# Nanobody design against a DUF5675 protein

The target is a DUF5675 domain-containing protein from Gammaproteobacteria.

Target sequence: MKLTRLKTSERGTFGKIQLPSGAVLSTLELPWLNNQRQISCIPASIYQCNIVNSPKFGRVYQVKDVPNRSHILIHAGNWTKDTQGCILVGMSNNDTQLFESRKALNLLMNELNGQSFKLEVIEAYE

Starting nanobody, numbered sequentially along the chain: QVQLVESGGGLVQAGGSLRLSCAVSGRTSSIDFIGWFRQAPGKEREFVAGIYGLSRGTYVADSAKGRFTISRDNAKNSVYLQMDSLKPEDTALYYCAAFKIRPSRTVSPSGPSDYWGQGTQVTVSS

This is the structural model for those sequences.
């Protein structure tokens, strides 16, 4: 699966993630602040993603082996305040927030059905 | 060519208050985020609170929520950390840091993406 970062500012890093079916969801991450824990998105790279049971978020995917980071998840949330470096998904965005994040996460979880996958994170800023 | 100078640290009894100041100078027009970090002896540096330049959105670490408030005075190019209800575990060297939002991969060198002050000591006695 490919996550393409398209726009970044202090409002967040907005992008798109393409599912195996070809369906496309919106994404939101923090801005890149030099991989600083709690305030930065993760480095652009290729990551293995596995299902985990998070005490806070339940059954979600974890992005593994992120340099100097731990517990990077793909989970629900519509605003940058909902993440400390995790990847948020939504049905759409208005360049300030995501919309319908729970619905988007359910669609992603149902399509992947607990199967592990590789996530390629790329940057395509204008 | 951004300089940060912290002040306002000192010795205070538990339950007391301190106000830290961070004076920011130099080429400040490109700075997108200013944050406070702290490091106790033998521990890793951790994020405390931060503020964005344009939106003035604030972020406070869980350990400081409800006790610490961050603010910014653009006329004085200064950022403040109001620390209330101080606990002995808040004892640390407190750093101010400034960040530029950039792509996680930089294609040309343009200087550092983050700048750090020398720190100001906060000691909370019981």
């Amino acid at each position: 699966m490919k996550l393409t970062r398209l726009k970044t500012s202090e409002r967040g890093t907005f992008g798109k993630i393409q599912l195996p079916s070809g369906a496309v969801l919106s994404t939101l991450e923090l801005p890149w602040l030099n991989n600083q824990r709690q305030i930065s998105c993760i480095p652009a790279s290729i990551y293995q993603c596995n299902i985990v049971n998070s005490p806070k978020f339940g059954r979600v995917y974890q992005v593994k082996d992120v340099p100097n980071r731990s517990h990077i998840l793909i989970h629900a949330g519509n605003w940058t305040k909902d993440t400390q470096g995790c990847i948020l998904v939504g049905m759409s965005n208005n360049d300030t927030q995501l919309f319908e994040s729970r619905k988007a996460l359910n669609l992603l979880m149902n399509e992947l059905n607990g199967q592990s996958f590789k996530l390629e994170v790329i940057e395509a800023y204008e | 060519q951004v300089q940060l100078v912290e002040s306002g640290g000192g010795l205070v009894q538990a339950g007391g208050s301190l106000r830290l100041s961070c004076a920011v100078s130099g080429r400040t027009s490109s700075i997108d985020f200013i944050g406070w970090f702290r490091q106790a002896p033998g521990k890793e540096r951790e994020f405390v609170a931060g503020i964005y330049g344009l939106s003035r959105g604030t972020y406070v670490a869980d350990s400081a929520k409800g006790r610490f408030t961050i603010s910014r005075d653009n006329a004085k190019n200064s950022v403040y950390l109001q620390m209330d209800s101080l606990k002995p575990e808040d004892t640390a060297l407190y750093y101010c840091a400034a960040f530029k939002i950039r792509p996680s991969r930089t294609v040309s060198p343009s200087g550092p993406s983050d700048y750090w002050g020398q720190g100001t000591q906060v000691t909370v006695s019981s």

All structures and binding changes described here are computed predictions, not laboratory measurements.

## CDR2 and the hydrophobic patch

Trial 1 changes S to Q at position 55 in CDR2, where the serine hydrogen-bonds to target E10 through both backbone and side chain. Predicted affinity stands about level with that of the starting design, which remains the current lead. Glutamine keeps the backbone bond and lies against target E10 and R11, so the added packing may offset the lost side-chain bond.

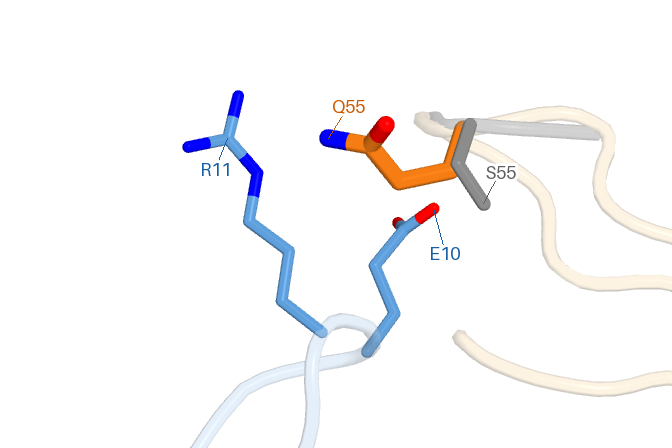
S to Q at position 55, with the old side chain in gray, the new one in orange, and target E10 and R11 in blue. Each close-up shows one of several predicted models, with close polar atoms joined by dashes; only those that persist from model to model count as bonds in the text.

Trial 2 pairs I to V at position 34 in CDR1 with F to G at position 99 in CDR3. The isoleucine has no lasting target contact, while the phenylalanine rests on target L33, Q36 and I39. Set against the current lead, the variant's predicted binding is far inferior. No reliable bound arrangement emerges. Stripping a ring from this largely hydrophobic patch is the likelier cause, though neither replacement is tested alone.

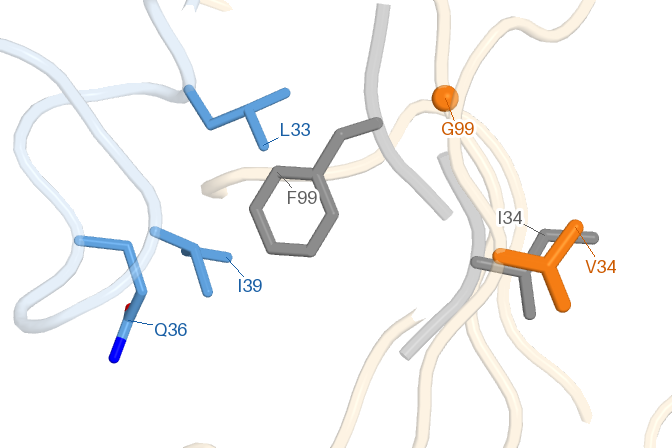
F to G at position 99 and I to V at position 34, with target L33, Q36 and I39.

## The middle of CDR3

Trial 3 changes I to V at position 101 and P to L at position 103. The isoleucine packs against target S9, E10 and P31, and the proline against target Y125. Modelled binding deteriorates versus the current lead. The valine now meets target L33 and the leucine target S9, while binder S104 loses contacts with target W32, A44 and E123, suggesting that the loop has shifted out of place.

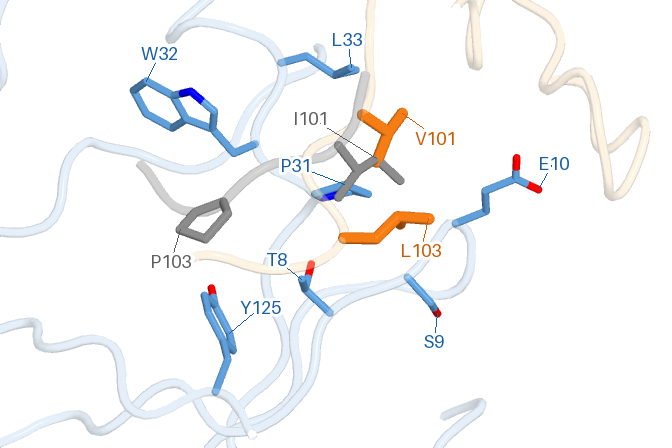
I to V at position 101 and P to L at position 103, with target S9, E10, P31, L33 and Y125.

Trial 4 changes S to Q at position 104. The serine touches target W32 and hydrogen-bonds to target E123 and the backbone of target A44. According to the prediction, the replacement makes the binder better at holding the target, and this design becomes the current lead. Glutamine gives up the side-chain bond to target E123 but keeps the other contacts and reaches target P43, while binder R105 gains a backbone bond to target E123. The longer polar side chain probably fills this site more completely.

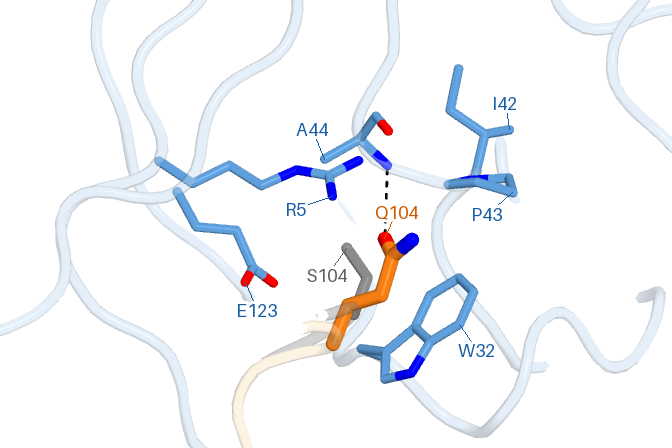
S to Q at position 104, with target W32, P43, A44 and E123.

## Along CDR2, with the CDR3 arginines

Trial 5 combines Y to D at position 52 with S to T at position 55. The tyrosine leans on target E10, and the serine hydrogen-bonds to it. Together the replacements yield a much looser predicted binder. Aspartate puts a negative charge beside that glutamate, threonine only grazes target E10 and R11, and binder G53 loses its backbone bond to target E10. Repulsion and lost hydrogen bonds may both contribute.

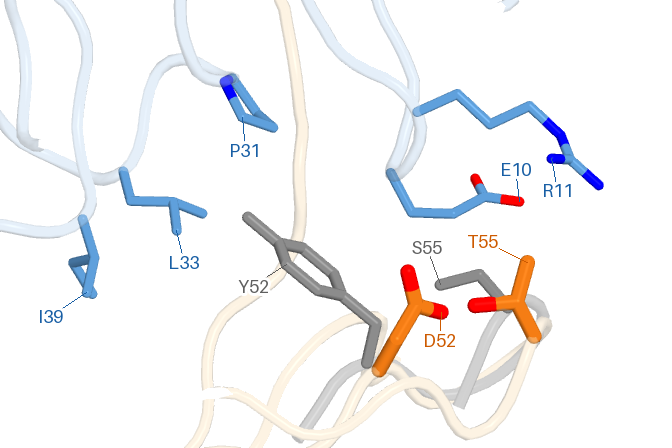
Y to D at position 52 and S to T at position 55, with target E10, R11 and P31.

Trial 6 changes G to L at position 53 and R to G at position 56. The glycine makes a backbone bond to target E10, which the arginine only brushes. The expected effect on affinity is beneficial, and both replacements join the current lead. Neither new residue holds a target contact, and binder L54 loses its backbone bond to target E10. However, binder D32 no longer sits close to that like-charged glutamate, and binder R105 gains a bond to the backbone of target A44. The benefit may be indirect and cannot be assigned to either replacement.

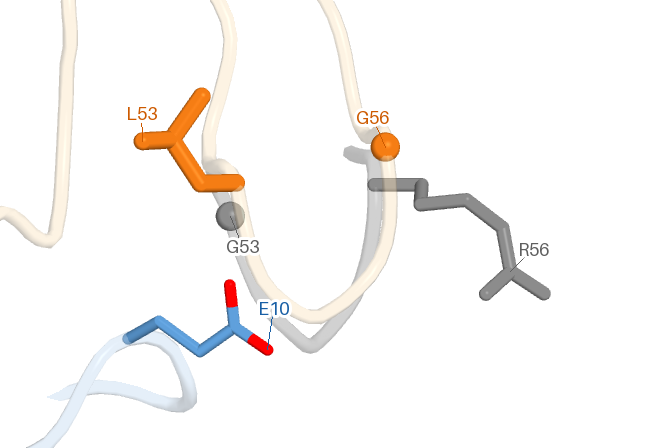
G to L at position 53 and R to G at position 56, with target E10.

Trial 7 changes Y to W at position 59 in CDR2 and R to P at position 105 in CDR3. The tyrosine lightly touches target T80 and K81, and the arginine hydrogen-bonds to target A44 and E123. Computed affinity falls below that of the current lead. Tryptophan settles against both of those helix residues, but proline makes no stable contact. Proline lacks a backbone NH and a side-chain donor, so the lost bonds plausibly outweigh the extra packing.

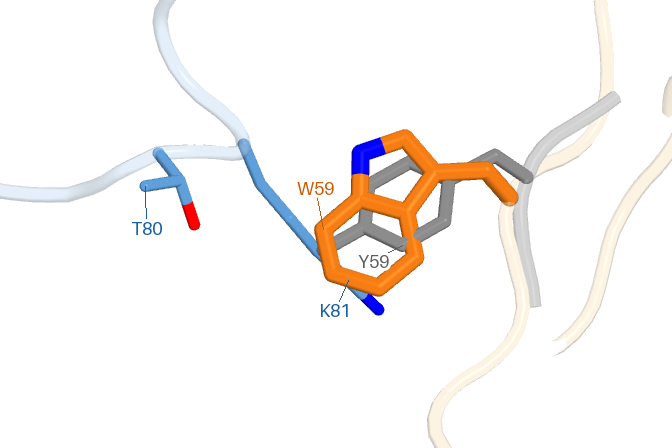
Y to W at position 59, with target T80 and K81.

Trial 8 pairs Y to G at position 52 with R to Y at position 102 in CDR3. The original tyrosine rests on target E10, and the arginine skims target W32. Compared with the current lead, predicted binding is far inferior. Glycine hardly reaches target E10, the new tyrosine finds no steady partner, and binder F33 and F99 lose contact with target I39 and Q36, respectively. The ring at position 52 may help support the neighboring aromatic contacts.

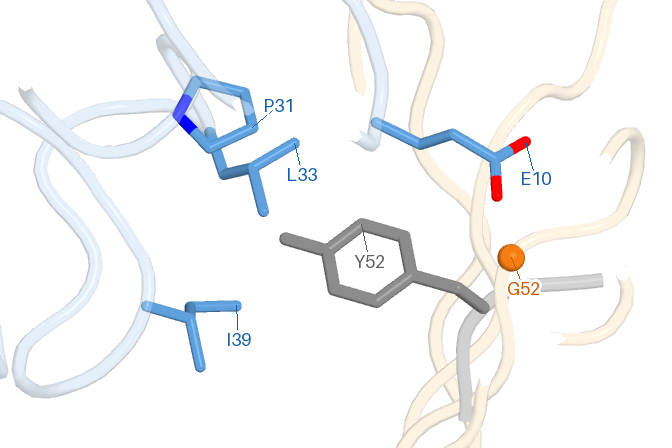
Y to G at position 52, with target E10, P31, L33 and I39.

## Around CDR3 positions 104 and 114

Trial 9 changes Q to F at position 104 and D to Y at position 114. The glutamine packs against target W32 and P43 and bonds to target A44 and E123, while the aspartate hydrogen-bonds to target N34. Modelled binding weakens relative to the current lead. Both rings pack against the same partners, but the hydrogen bonds to target A44 and N34 disappear. Added bulk apparently does not compensate for the polar contact lost.

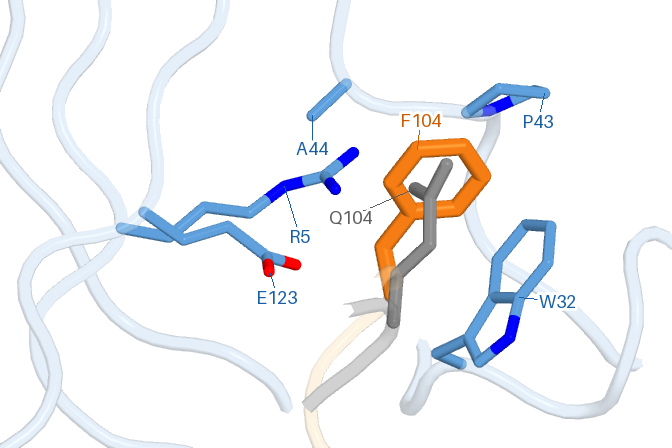
Q to F at position 104, with target W32, P43, A44 and E123.

Trial 10 isolates D to Y at position 114, again removing the aspartate that bonds to target N34. The prediction leaves the binder about as good at holding the target, and the current lead is unchanged. Tyrosine lies against target N34, which seems an adequate substitute for the bond. This points to the phenylalanine at position 104 as the likely liability in trial 9.

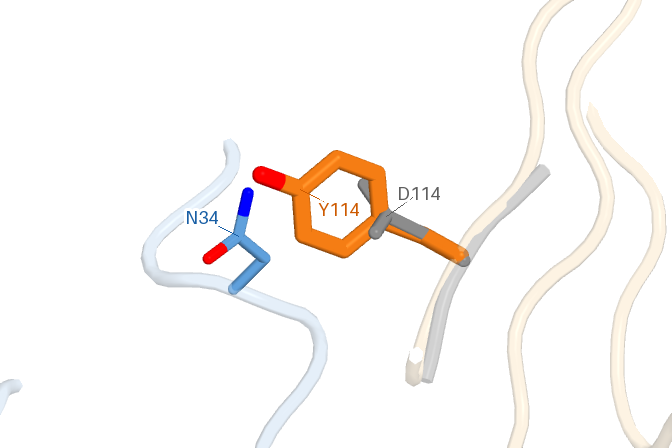
D to Y at position 114, with target N34.

Trial 11 combines L to Y at position 54 in CDR2 with Q to V at position 104. The leucine touches target E10, and the glutamine engages target W32, P43, A44 and E123. The pair is predicted to yield a much looser binder. Tyrosine preserves the leucine's contact, but valine misses target P43, and neither it nor binder R105 bonds to the backbone of target A44. A short, branched, nonpolar residue probably suits position 104 poorly, although the tyrosine may share the blame.

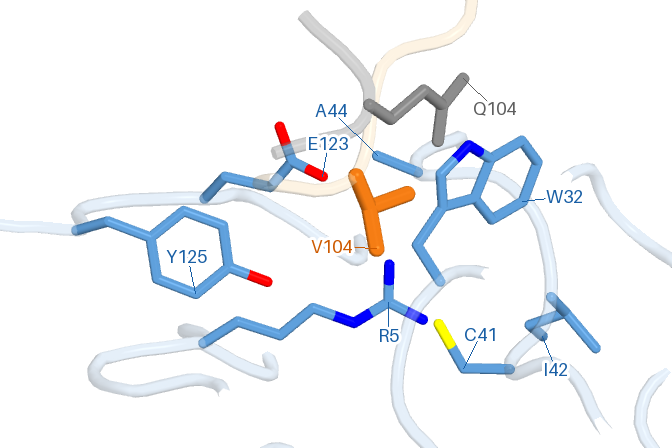
Q to V at position 104, with target W32, A44 and E123.

## CDR1 at the hydrophobic patch

Trial 12 changes F to L at position 33, where the ring covers target L33 and I39. The expected effect on affinity is detrimental. Leucine makes only glancing contact with both. Binder S55 and R105 also lose bonds to target E10 and A44, respectively, although the arginine gains contacts with target E123. Hydrophobic character alone seems insufficient here without the ring's reach.

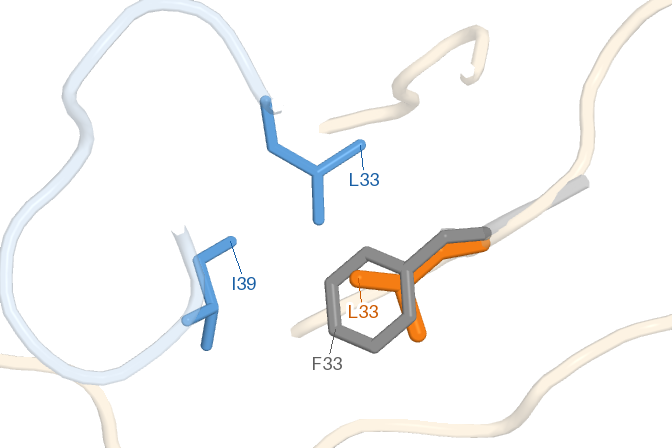
F to L at binder position 33, with target L33 and I39.

Trial 13 pairs F to I at position 33 with I to V at position 101 in CDR3. The old residues rest on target L33 and I39 and on target S9, E10 and P31, respectively. Predicted affinity stands far below that of the current lead. The new isoleucine misses target I39, the valine trades target E10 for T8, and binder F99 loses target Q36. Shrinking both side chains probably leaves the interface underpacked.

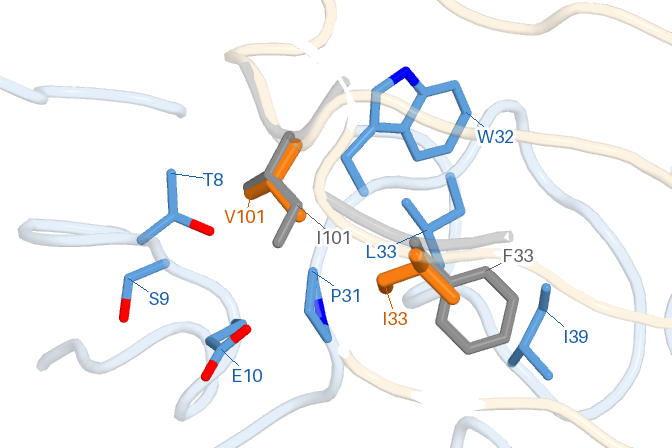
F to I at position 33 and I to V at position 101, with target T8, S9, E10, P31, L33 and I39.

## The CDR3 and CDR2 sides of the interface

Trial 14 changes R to K at position 105 and D to S at position 114, both in CDR3. The arginine bonds to target A44 and E123, and the aspartate to target N34. Computed binding holds roughly steady, and the current lead stays. Lysine keeps only the backbone bond to target E123, while serine still bonds to target N34. The arginine's side-chain bond and the aspartate's charge therefore appear dispensable.

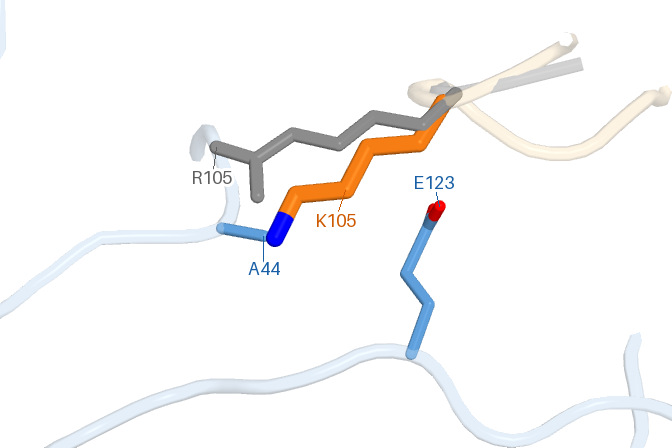
R to K at position 105, with target A44 and E123.

Trial 15 changes Y to E at position 52 and Y to P at position 59, both in CDR2. The first tyrosine rests on target E10, and the second grazes target T80 and K81. According to the prediction, the binder becomes far worse at holding the target. Glutamate brings a like charge close to target E10, and proline has no lasting contact. Repulsion may contribute, but trial 8 suggests that losing the ring could matter regardless of charge, and proline may also strain the backbone.

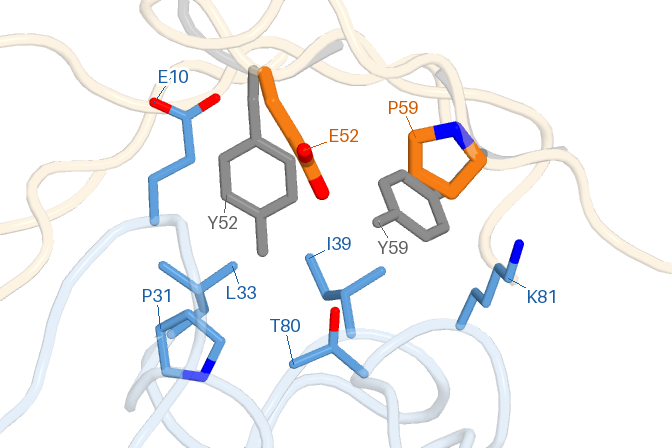
Y to E at position 52 and Y to P at position 59, with target E10, P31, T80 and K81.

Trial 16 changes Q to S at position 104 and R to P at position 105. Both old CDR3 residues bond to target A44 and E123, and the glutamine also touches target W32 and P43. The replacements yield a much looser modelled binder. Neither new residue keeps a steady target contact. Since serine engages this site in the starting design, proline probably helps dislodge the segment.

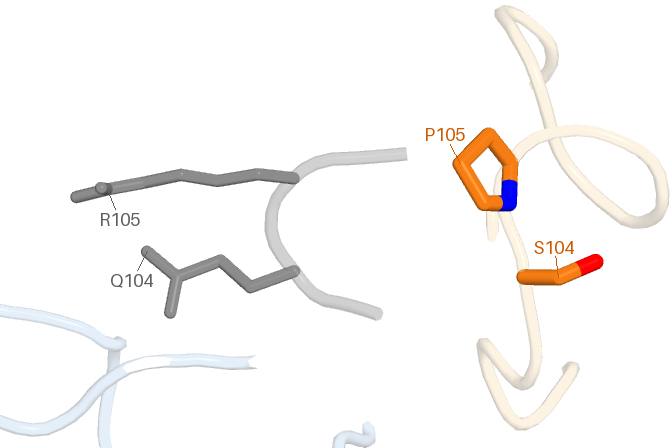
Q to S at position 104 and R to P at position 105, with the old binder overlaid on the new pose and no target residue near enough to draw.

Trial 17 combines S to I at position 55 in CDR2 with G to N at position 111 in CDR3. The serine hydrogen-bonds to target E10, while the glycine has no stable target contact. The predicted effect on affinity is beneficial, and both replacements are kept. Isoleucine retains the backbone bond and packs against target E10 and R11, while asparagine finds no steady partner. Binder Y52 gains contact with target P31, although binder D32 returns close to target E10. Nonpolar packing may help, but glutamine makes similar contacts in trial 1 without a gain, so the contacts do not fully explain the result or show which replacement matters.

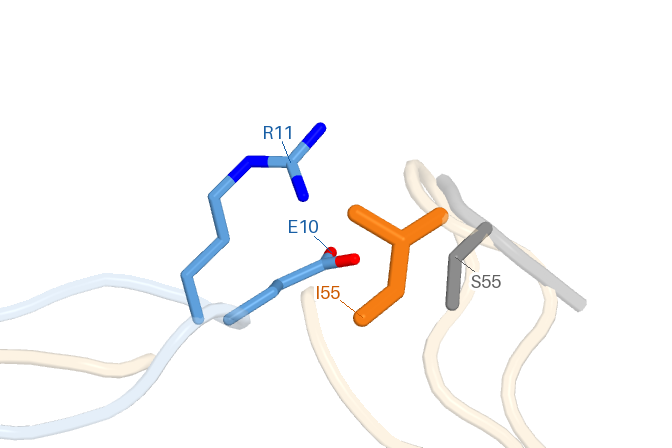
S to I at position 55, with target E10 and R11.

## What the target wants from a binder

The best design overall comes from trial 17 and is predicted to bind far better than the start, with a confidently modelled interface. It carries G to L at position 53, S to I at position 55, R to G at position 56, S to Q at position 104 and G to N at position 111.

Final sequence: QVQLVESGGGLVQAGGSLRLSCAVSGRTSSIDFIGWFRQAPGKEREFVAGIYLLIGGTYVADSAKGRFTISRDNAKNSVYLQMDSLKPEDTALYYCAAFKIRPQRTVSPSNPSDYWGQGTQVTVSS

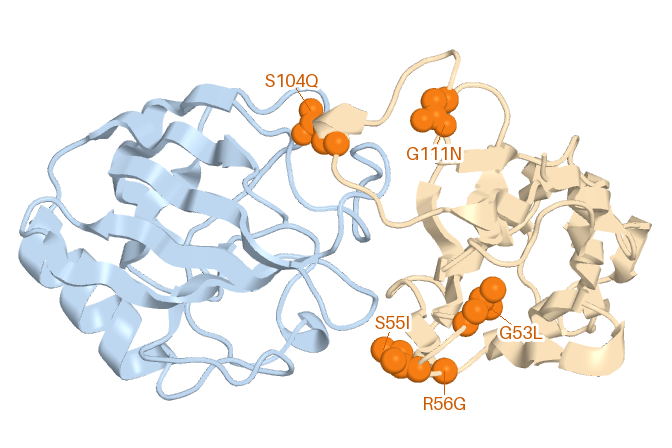
The whole final complex, with the target in pale blue, the binder in pale orange and the side chains that differ from the start as orange spheres.

The predictions favor aromatic rings at binder positions 33 and 99 over target L33 and I39, and tyrosine at position 52 against target E10 and P31. Of these, only position 33 is tested alone. Framework contacts, including binder F47 on target Q38 and I39 and a salt bridge from binder E44 to target R37, persist but are untested.

In CDR3, the predictions favor keeping binder I101 and P103, followed by glutamine at position 104, which both packs against target W32 and P43 and bonds to the backbone of target A44. Position 105 appears to need its backbone bond to target E123, which arginine or lysine can supply. Position 114 tolerates aspartate, tyrosine or serine. In CDR2, binder L53 with G56 is favored, as is binder I55 together with N111 in CDR3, though each is supported only as a pair.

The predictions argue against smaller side chains at binder positions 33, 99 and 101, acidic residues or glycine at position 52, phenylalanine or valine at position 104, and proline at position 105.